Side-chain swaps in a minibinder for a Nonomuraea pusilla anti-anti-sigma factor

Target, an anti-anti-sigma factor from Nonomuraea pusilla (possibly one domain of it): MTAAGAGRRGAPAGTAPSCHLLHADDLVRVTCTRGSGPSVVRLAGEVDASNAAEVGRALARARQIDELIVLDAAGLAFVDVAGVRTLARFCREGWTRLDNVPPRMMRLLRVLNWPLV

Starting binder, 76 residues: MISEDERELFEDIIEMLQELIRQAVSPEDREALRELISRVRRKLEGGEQGKEALIYFNQVLTKMRRRVRRRRRRAR

The two are predicted to dock like this:
Amino acid sequence: MTAAGAGRRGAPAGTAPSCHLLHADDLVRVTCTRGSGPSVVRLAGEVDASNAAEVGRALARARQIDELIVLDAAGLAFVDVAGVRTLARFCREGWTRLDNVPPRMMRLLRVLNWPLV
Amino acid sequence: MISEDERELFEDIIEMLQELIRQAVSPEDREALRELISRVRRKLEGGEQGKEALIYFNQVLTKMRRRVRRRRRRAR
Repeated sequence: MTAAGAGRRGAPAGTAPSCHLLHADDLVRVTCTRGSGPSVVRLAGEVDASNAAEVGRALARARQIDELIVLDAAGLAFVDVAGVRTLARFCREGWTRLDNVPPRMMRLLRVLNWPLV
Repeated sequence: MISEDERELFEDIIEMLQELIRQAVSPEDREALRELISRVRRKLEGGEQGKEALIYFNQVLTKMRRRVRRRRRRAR
């Protein structure tokens, strides 16, 4: 951590949370909300083989900005095996908490032996 | 014997395929979906370890979802 970085953090403490779009396609929106705690990255829609790589890159970009991320899957309406692999890998690599895991995804994680931690 | 999680995933795939039949505008897509359901049911009834079959059927489900939805958009 540098003094310049500390100055920026100090200034935002009194500002409203920011929200920005990390990725959008015809299936999914990935947004990030920054605030006083960990950044919350939300998935809304569907993640499958057609967009999993792009979602993974968007999550990686979010991690470069904020090391403390919570991934929120409440809006995830559909996920296939490629999506599960991408999200699980991201969570394992960064010790990222995944909230609101859909039942279908939880079953796939157990069957495929892809633990989130 | 397959696990409860595996059973639920096979049943989930069947339910999603049945919904896709209801959405499909193409007779060819409906026939392909019915054949796929039959294949999933045969694997579920066979009772052997289904991890590889689940991966395969999930991939095919994803492809069929996109095909059916694409054709619905064109028909609207």

The site has an acidic part, with target E46, D48 and D80 near F78 and V81, and a helical stretch where basic R104, R107 and R110 mix with hydrophobic L108, V111 and L112. The binder's helix 1 lies mainly along that stretch, while its helix 3 runs from target L112 across to the acidic part. All structures and outcomes here are computed predictions, with no laboratory measurement behind them. Each variant is made from, and compared with, the best design so far, called the reference.

1. The first variant swaps E to M at position 8, L to D at position 9 and N to H at position 58. In helix 1, E8 rests against target R107, and L9 against R107, L108 and V111. In helix 3, N58 touches target V81 and hydrogen-bonds to R104. In this model, the swaps appear to leave the binder far worse at binding. No reliable pose emerges. A charge facing hydrophobic residues at position 9 is a plausible cause, though it is not tested alone.

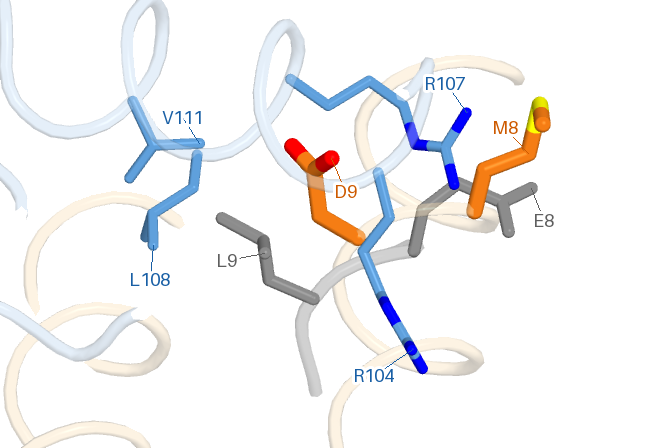
L to D at position 9 and E to M at position 8, with old side chains gray, new ones orange, and target R104, R107, L108 and V111 blue. The close-ups each come from a single predicted structure, whose polar contacts are dashed; the description keeps to bonds found in a majority of the models.

2. The swaps are I to N at position 2, M to H at position 16 and N to D at position 58. Loop residue I2 has no lasting target contact, M16 in helix 1 touches target F78 and R104, and N58 meets target V81 and R104. Here the combination raises predicted binding and becomes the reference. H16 keeps only the F78 contact. D58 forms a salt bridge with target R104 and a hydrogen bond to the V81 backbone, while touching V81 and D80. These bonds may outweigh repulsion from the nearby D80, but the other swaps could contribute.

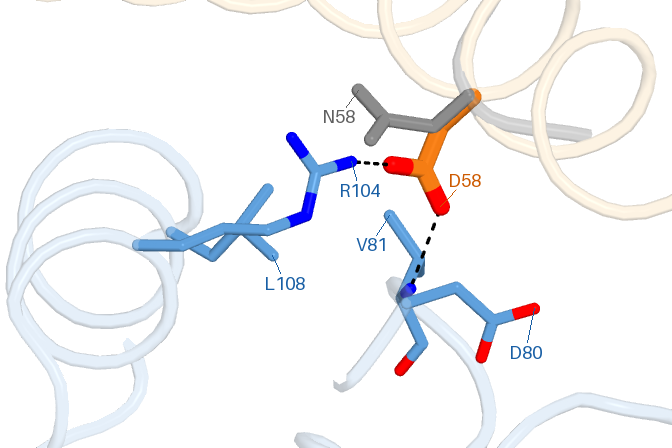
N to D at position 58, with target D80, V81, R104 and L108.

3. Helix 3 takes D to M at position 58, R to N at position 66 and R to Y at position 69. D58 bonds to target R104 and V81, R66 to target D26 and S50, and R69 to target E46. For binding, this set is predicted to be very harmful. M58 touches target D80 and V81 without polar bonds, N66 only grazes the surface, and Y69 leans on target L27. Three salt bridges disappear, which probably outweighs a new hydrogen bond from binder H16 to target R104.

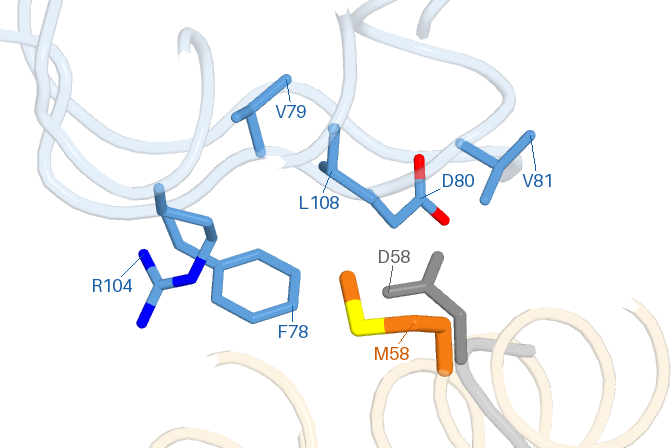
D to M at position 58, with target F78, D80, V81 and R104.

4. This variant swaps L to K at position 9, where the leucine sits against target R107, L108 and V111. Its modelled grip is far looser than before. With no dependable pose, the reason is an inference: lysine brings a charge to a hydrophobic patch, and a positive one beside target R107. Together with variant 1, this suggests that neither charge suits the position.

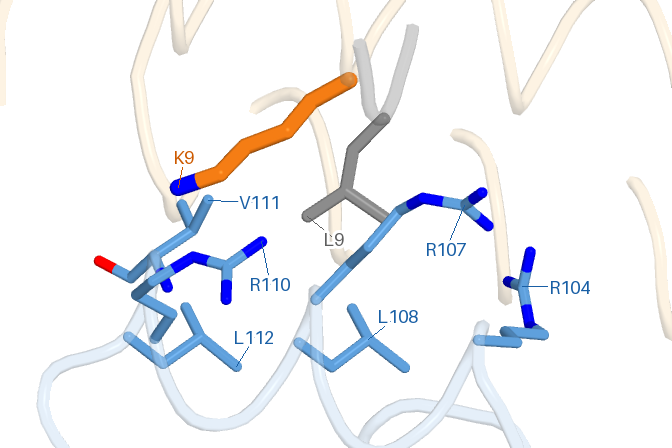
L to K at position 9, laid onto the reference's pose, with target R107, L108 and V111.

5. The swap is L to Y at position 54, a helix 3 residue touching target V111. It likely makes the design a looser binder than the reference. Y54 reaches target V81 and L108 and hydrogen-bonds to R104, but leaves V111. The larger ring may fit less comfortably or disturb the existing pairings of R104, so added contacts need not mean a better interface.

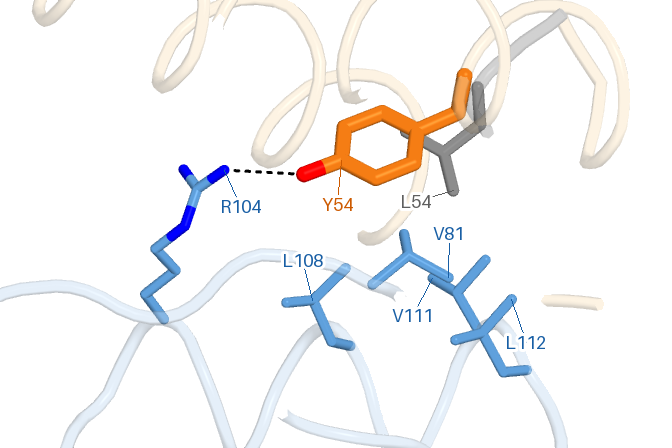
L to Y at position 54, with target V81, R104, L108 and V111.

6. Next comes I to Y at position 55 in helix 3, where the isoleucine lies against target V81 and L112. Given this swap, predicted binding drops sharply. Y55 keeps L112 but loses V81, and binder K51 also comes away from target L112. A compact aliphatic side chain seems to fit here better than a long aromatic one.

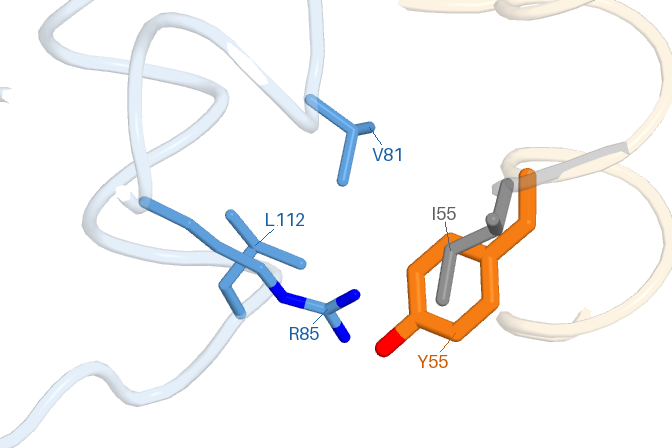
I to Y at position 55, with target V81, R85 and L112.

7. This variant combines E to A at position 6, H to M at position 16 and D to S at position 58. E6 in helix 1 touches target V111, H16 touches target F78, and D58 bonds to target V81 and R104. In this model, the swaps appear to leave the binder worse at binding. A6 scarcely reaches V111, M16 regains its R104 contact, and binder E8 pairs with target R107. S58 keeps the hydrogen bond to the V81 backbone but has no charge for the R104 salt bridge, a likely part of the cost.

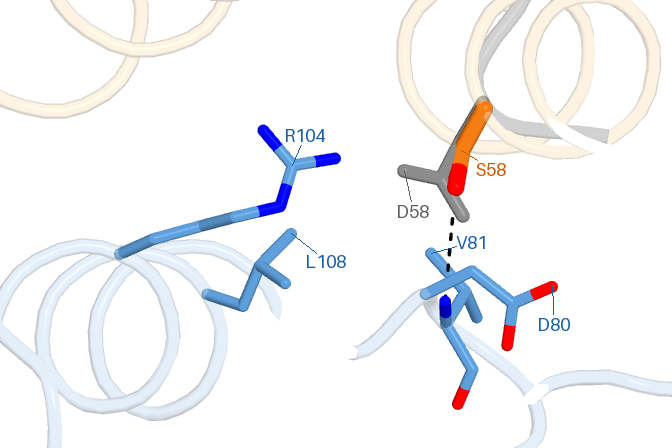
D to S at position 58, with target D80, V81, R104 and L108.

8. The swaps are V to I at position 25, L to I at position 33 and R to V at position 66. V25 in a loop and L33 in helix 2 make no persistent target contact, while R66 bonds to target D26 and S50. Here the trio greatly lowers predicted binding. The binder cannot be placed with confidence, so contacts offer no explanation. Isoleucine and valine branch close to the backbone and might destabilize helices 2 and 3.

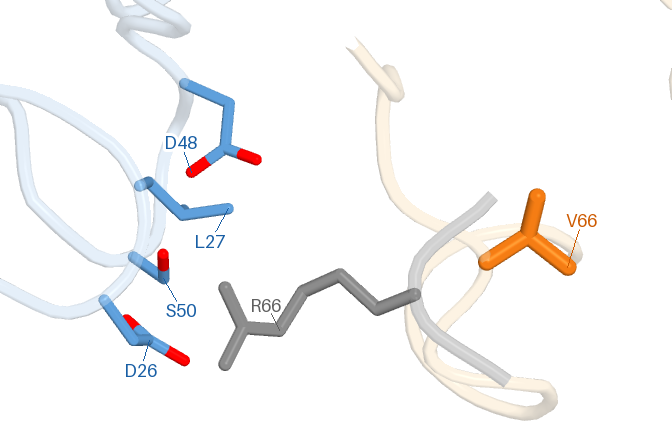
R to V at position 66, laid onto the reference's pose, with target D26, L27, D48 and S50.

9. The swap is E to I at position 11, a helix 1 residue with no regular target partner. For binding, it is predicted to be beneficial, and the variant becomes the reference. I11 has no target partner either, though binder K51 now touches target V111. The effect is presumably indirect, perhaps through altered packing or less crowding of negative charge on this acidic helix.

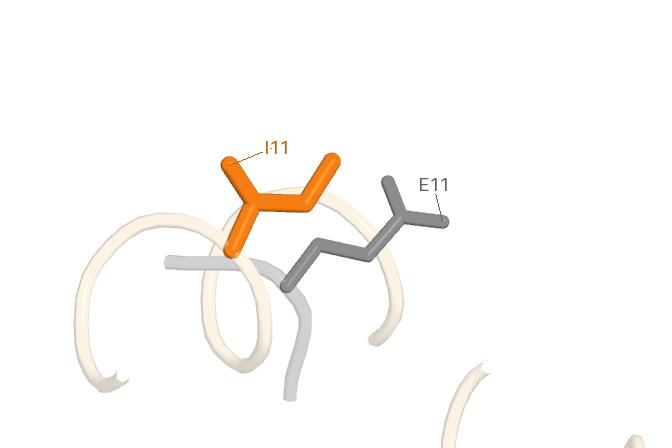
E to I at position 11, with no target residue near enough to draw.

10. This variant carries E to Q at position 6, R to T at position 66 and R to S at position 71. E6 touches target V111, R66 hydrogen-bonds to target S50, and R71 in helix 3 has no lasting contact. The modelled grip is no tighter or looser than before, so the reference stays. Q6 still meets V111, while T66 and S71 stay clear of the target. Binder R69 gains target L27, binder R73 pairs with target D26, and binder K51 leaves V111. The S50 bond thus looks dispensable, or at least replaceable.

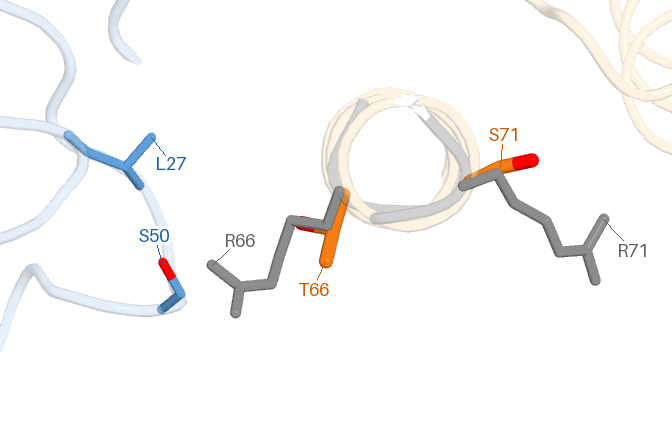
R to T at position 66 and R to S at position 71, with target L27 and S50.

11. The swaps are D to N at position 5, D to E at position 12 and L to V at position 61. In helix 1, D5 touches target R107 and pairs with R110, and D12 pairs with target R104. L61 in helix 3 rests on target F78. The set likely makes a much looser binder. E12 forms salt bridges with both R104 and R107, but neutral N5 only brushes the target and the shorter V61 misses F78. Either loss could account for the result.

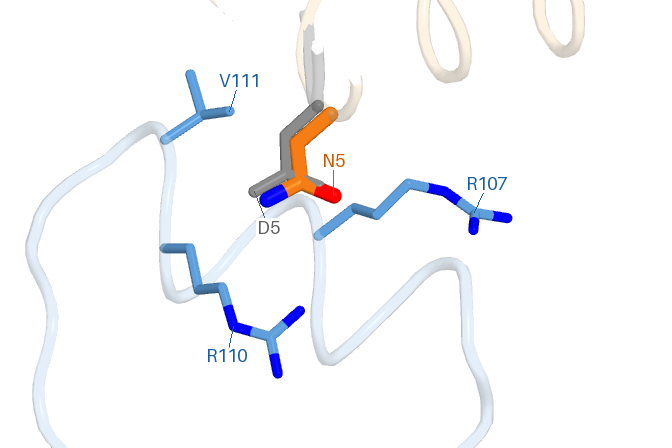
D to N at position 5, with target R107, R110 and V111.

12. This variant swaps D to S at position 12, L to Y at position 61 and R to V at position 65. D12 pairs with target R104, L61 and R65 both contact target F78 from helix 3, and R65 also pairs with target E46. Given these swaps, computed binding drops steeply. There is no trustworthy pose to inspect, but serine and valine cannot keep the two salt bridges, and tyrosine may crowd F78.

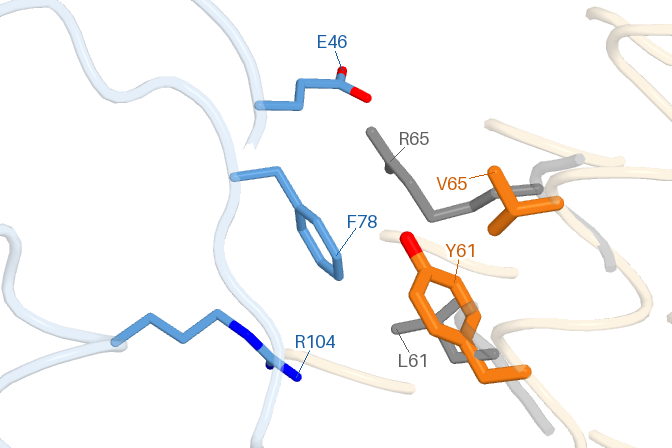
L to Y at position 61 and R to V at position 65, laid onto the reference's pose, with target E46, F78 and R104.

13. The swap is Y to D at position 56, a helix 3 residue without a consistent target contact. In this model, it appears to leave the binder far worse at binding. No reliable pose is found, and contacts do not explain the loss. The tyrosine may support the binder's own fold in a way that a small, charged aspartate cannot.

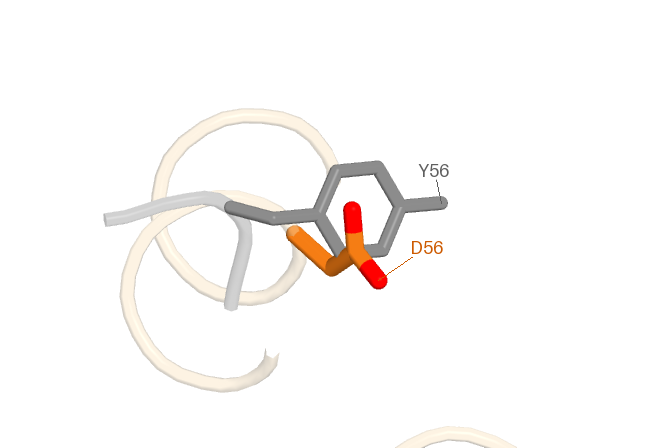
Y to D at position 56, laid onto the reference's pose, with no target residue near enough to draw.

14. This variant swaps E to Y at position 6, where the glutamate touches target V111. Here the swap keeps predicted binding steady, and it is not carried forward. Y6 lies against V111 and hydrogen-bonds to its backbone, but binder K51 and L54 both lose that residue. The gain and losses may cancel.

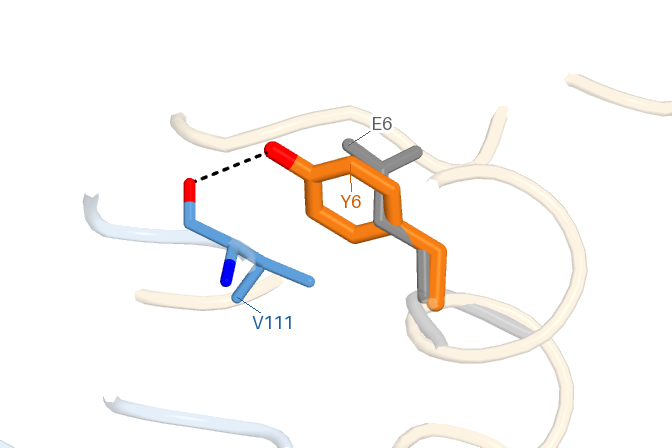
E to Y at position 6, with target V111.

15. The swaps are E to F at position 8, H to Q at position 16 and I to M at position 55. The old residues touch target R107, F78 and L112, respectively. For binding, the combination is predicted to be harmful. Each new residue keeps the same partner, and binder D5 even gains a salt bridge with target R107, so the contacts leave the decline unexplained.

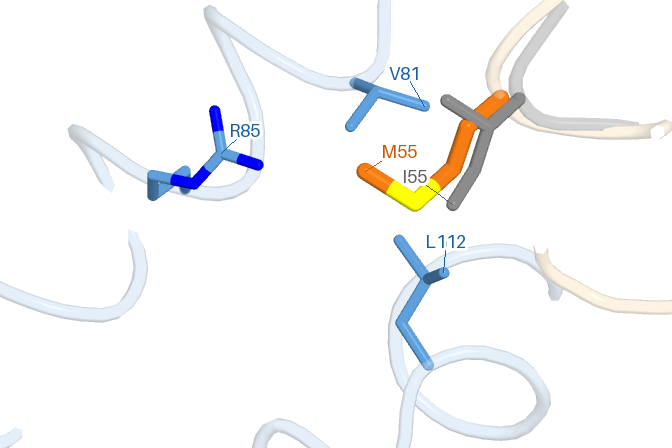
I to M at position 55, with target V81, R85 and L112.

16. The swap is E to Q at position 8, where the glutamate lies alongside target R107. The variant's expected grip is no tighter or looser than before, and the reference keeps E8. Q8 makes the same contact, suggesting that this position does not need a negative charge despite the neighbouring arginine.

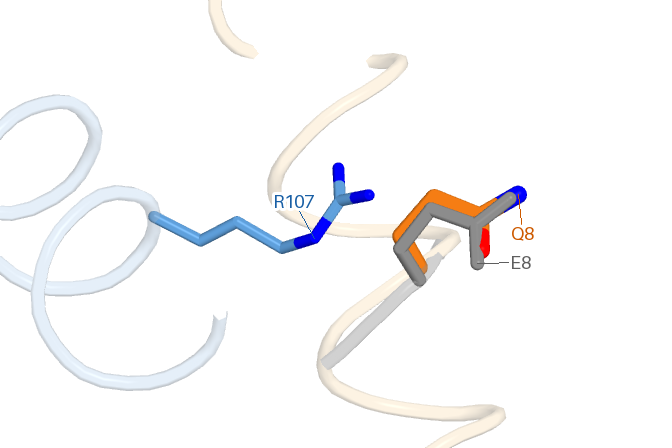
E to Q at position 8, with target R107.

17. This variant combines E to Y at position 6, F to L at position 10 and G to A at position 50. E6 touches target V111, while F10 in helix 1 and G50 in a loop have no lasting target contact. The swaps likely make a tighter binder, and it becomes the reference. Y6 rests on V111, binder K51 leaves it, and L10 and A50 remain off the interface. Since Y6 alone changes little in variant 14, the gain probably involves one or both of the other swaps, perhaps through internal packing or a stiffer loop.

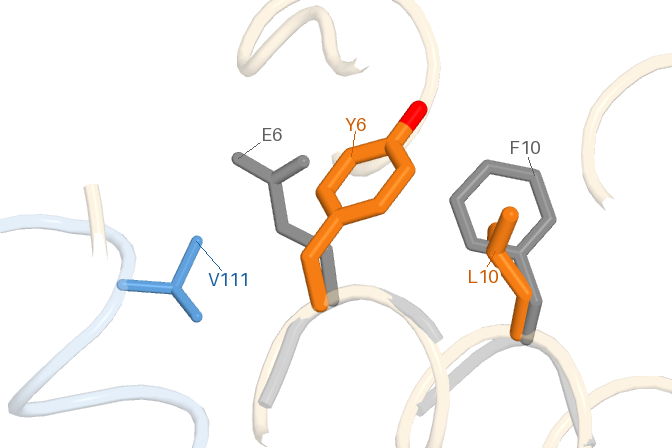
E to Y at position 6 and F to L at position 10, with target V111.

18. The swaps are D to Y at position 5, D to Y at position 58 and R to S at position 66. D5 pairs with target R107 and R110, D58 bonds to target R104 and V81, and R66 only skims target S50. Given these swaps, predicted binding drops a long way. Both tyrosines touch the target, with Y58 extending to L108, while S66 loses contact. Binder E8 gains a salt bridge to target R107, and binder H16 a hydrogen bond to R104, but these apparently cannot replace the aspartates' salt bridges.

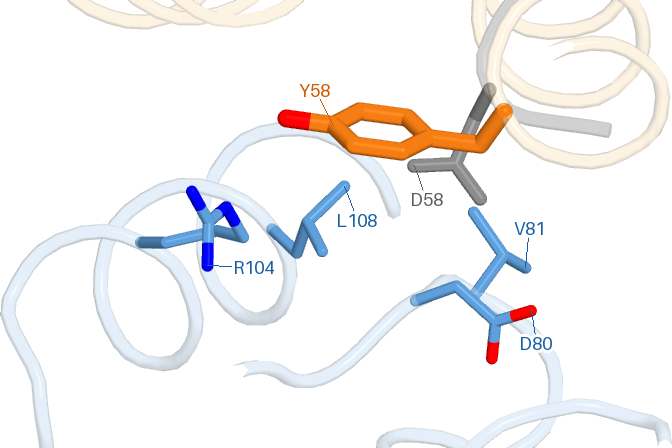
D to Y at position 58, with target D80, V81, R104 and L108.

19. This variant swaps I to S at position 13, R to H at position 65 and R to V at position 69. I13 in helix 1 grazes target R104, both arginines pair with target E46, and R65 also touches target F78. In this model, the swaps appear to leave the binder far worse at binding. S13 still grazes R104, H65 offers only a hydrogen bond to E46, and V69 has no partner. Other contacts shift, with binder D12 gaining target R107 and binder L9 losing target V111. The lost E46 salt bridges are a likely cause, though S13 may also weaken the fold.

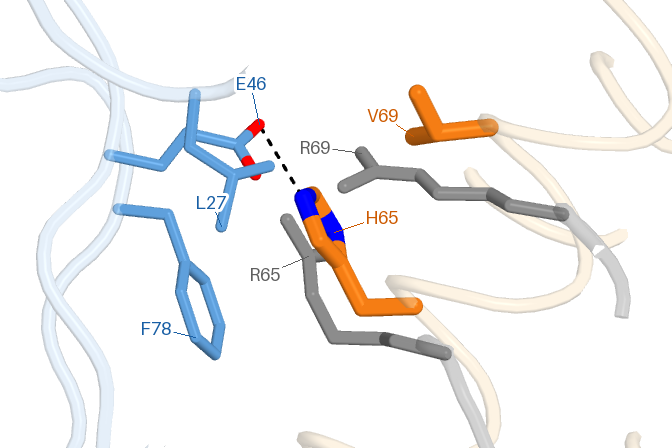
R to H at position 65 and R to V at position 69, with target L27, E46 and F78.

The best design overall is variant 17, which has a confidently modelled interface and is predicted to bind far better than the start. It carries N2, H16 and D58 from variant 2, I11 from variant 9, and its own Y6, L10 and A50.

Final binder: MNSEDYRELLIDIIEHLQELIRQAVSPEDREALRELISRVRRKLEGGEQAKEALIYFDQVLTKMRRRVRRRRRRAR

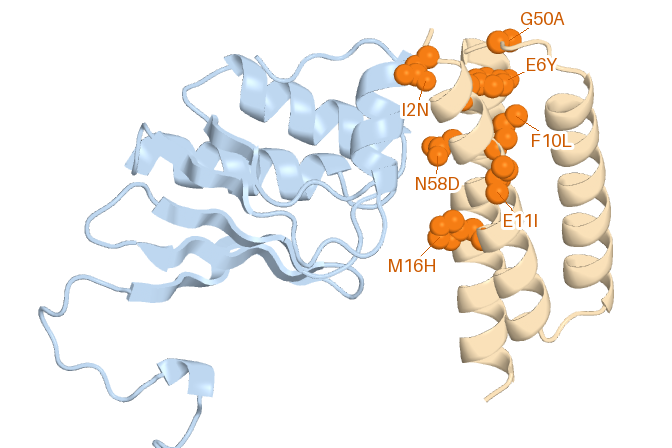
The whole final complex, with the target pale blue, the binder pale orange and side chains that differ from the start as orange spheres.

For this target, the predictions favor matched charges around snug hydrophobic contacts. On the binder, that means acidic residues at position 5, facing target R107 and R110, and at position 12, facing R104, with arginines at 65 and 69 facing target E46. Aspartate suits position 58, where it reaches both target R104 and the V81 backbone. These preferences, like that for leucine at 61 against target F78, are inferred from combined swaps.

Single swaps give firmer support for aliphatic side chains at binder positions 9, 54 and 55, against target L108, V111 and L112. The predictions argue against a charge at 9, tyrosine at 54 or 55, aspartate at 56, and trading salt bridges for bulk. Binder positions 6 and 8 tolerate some variety, and positions off the interface, such as 11, can improve predicted binding without touching the target.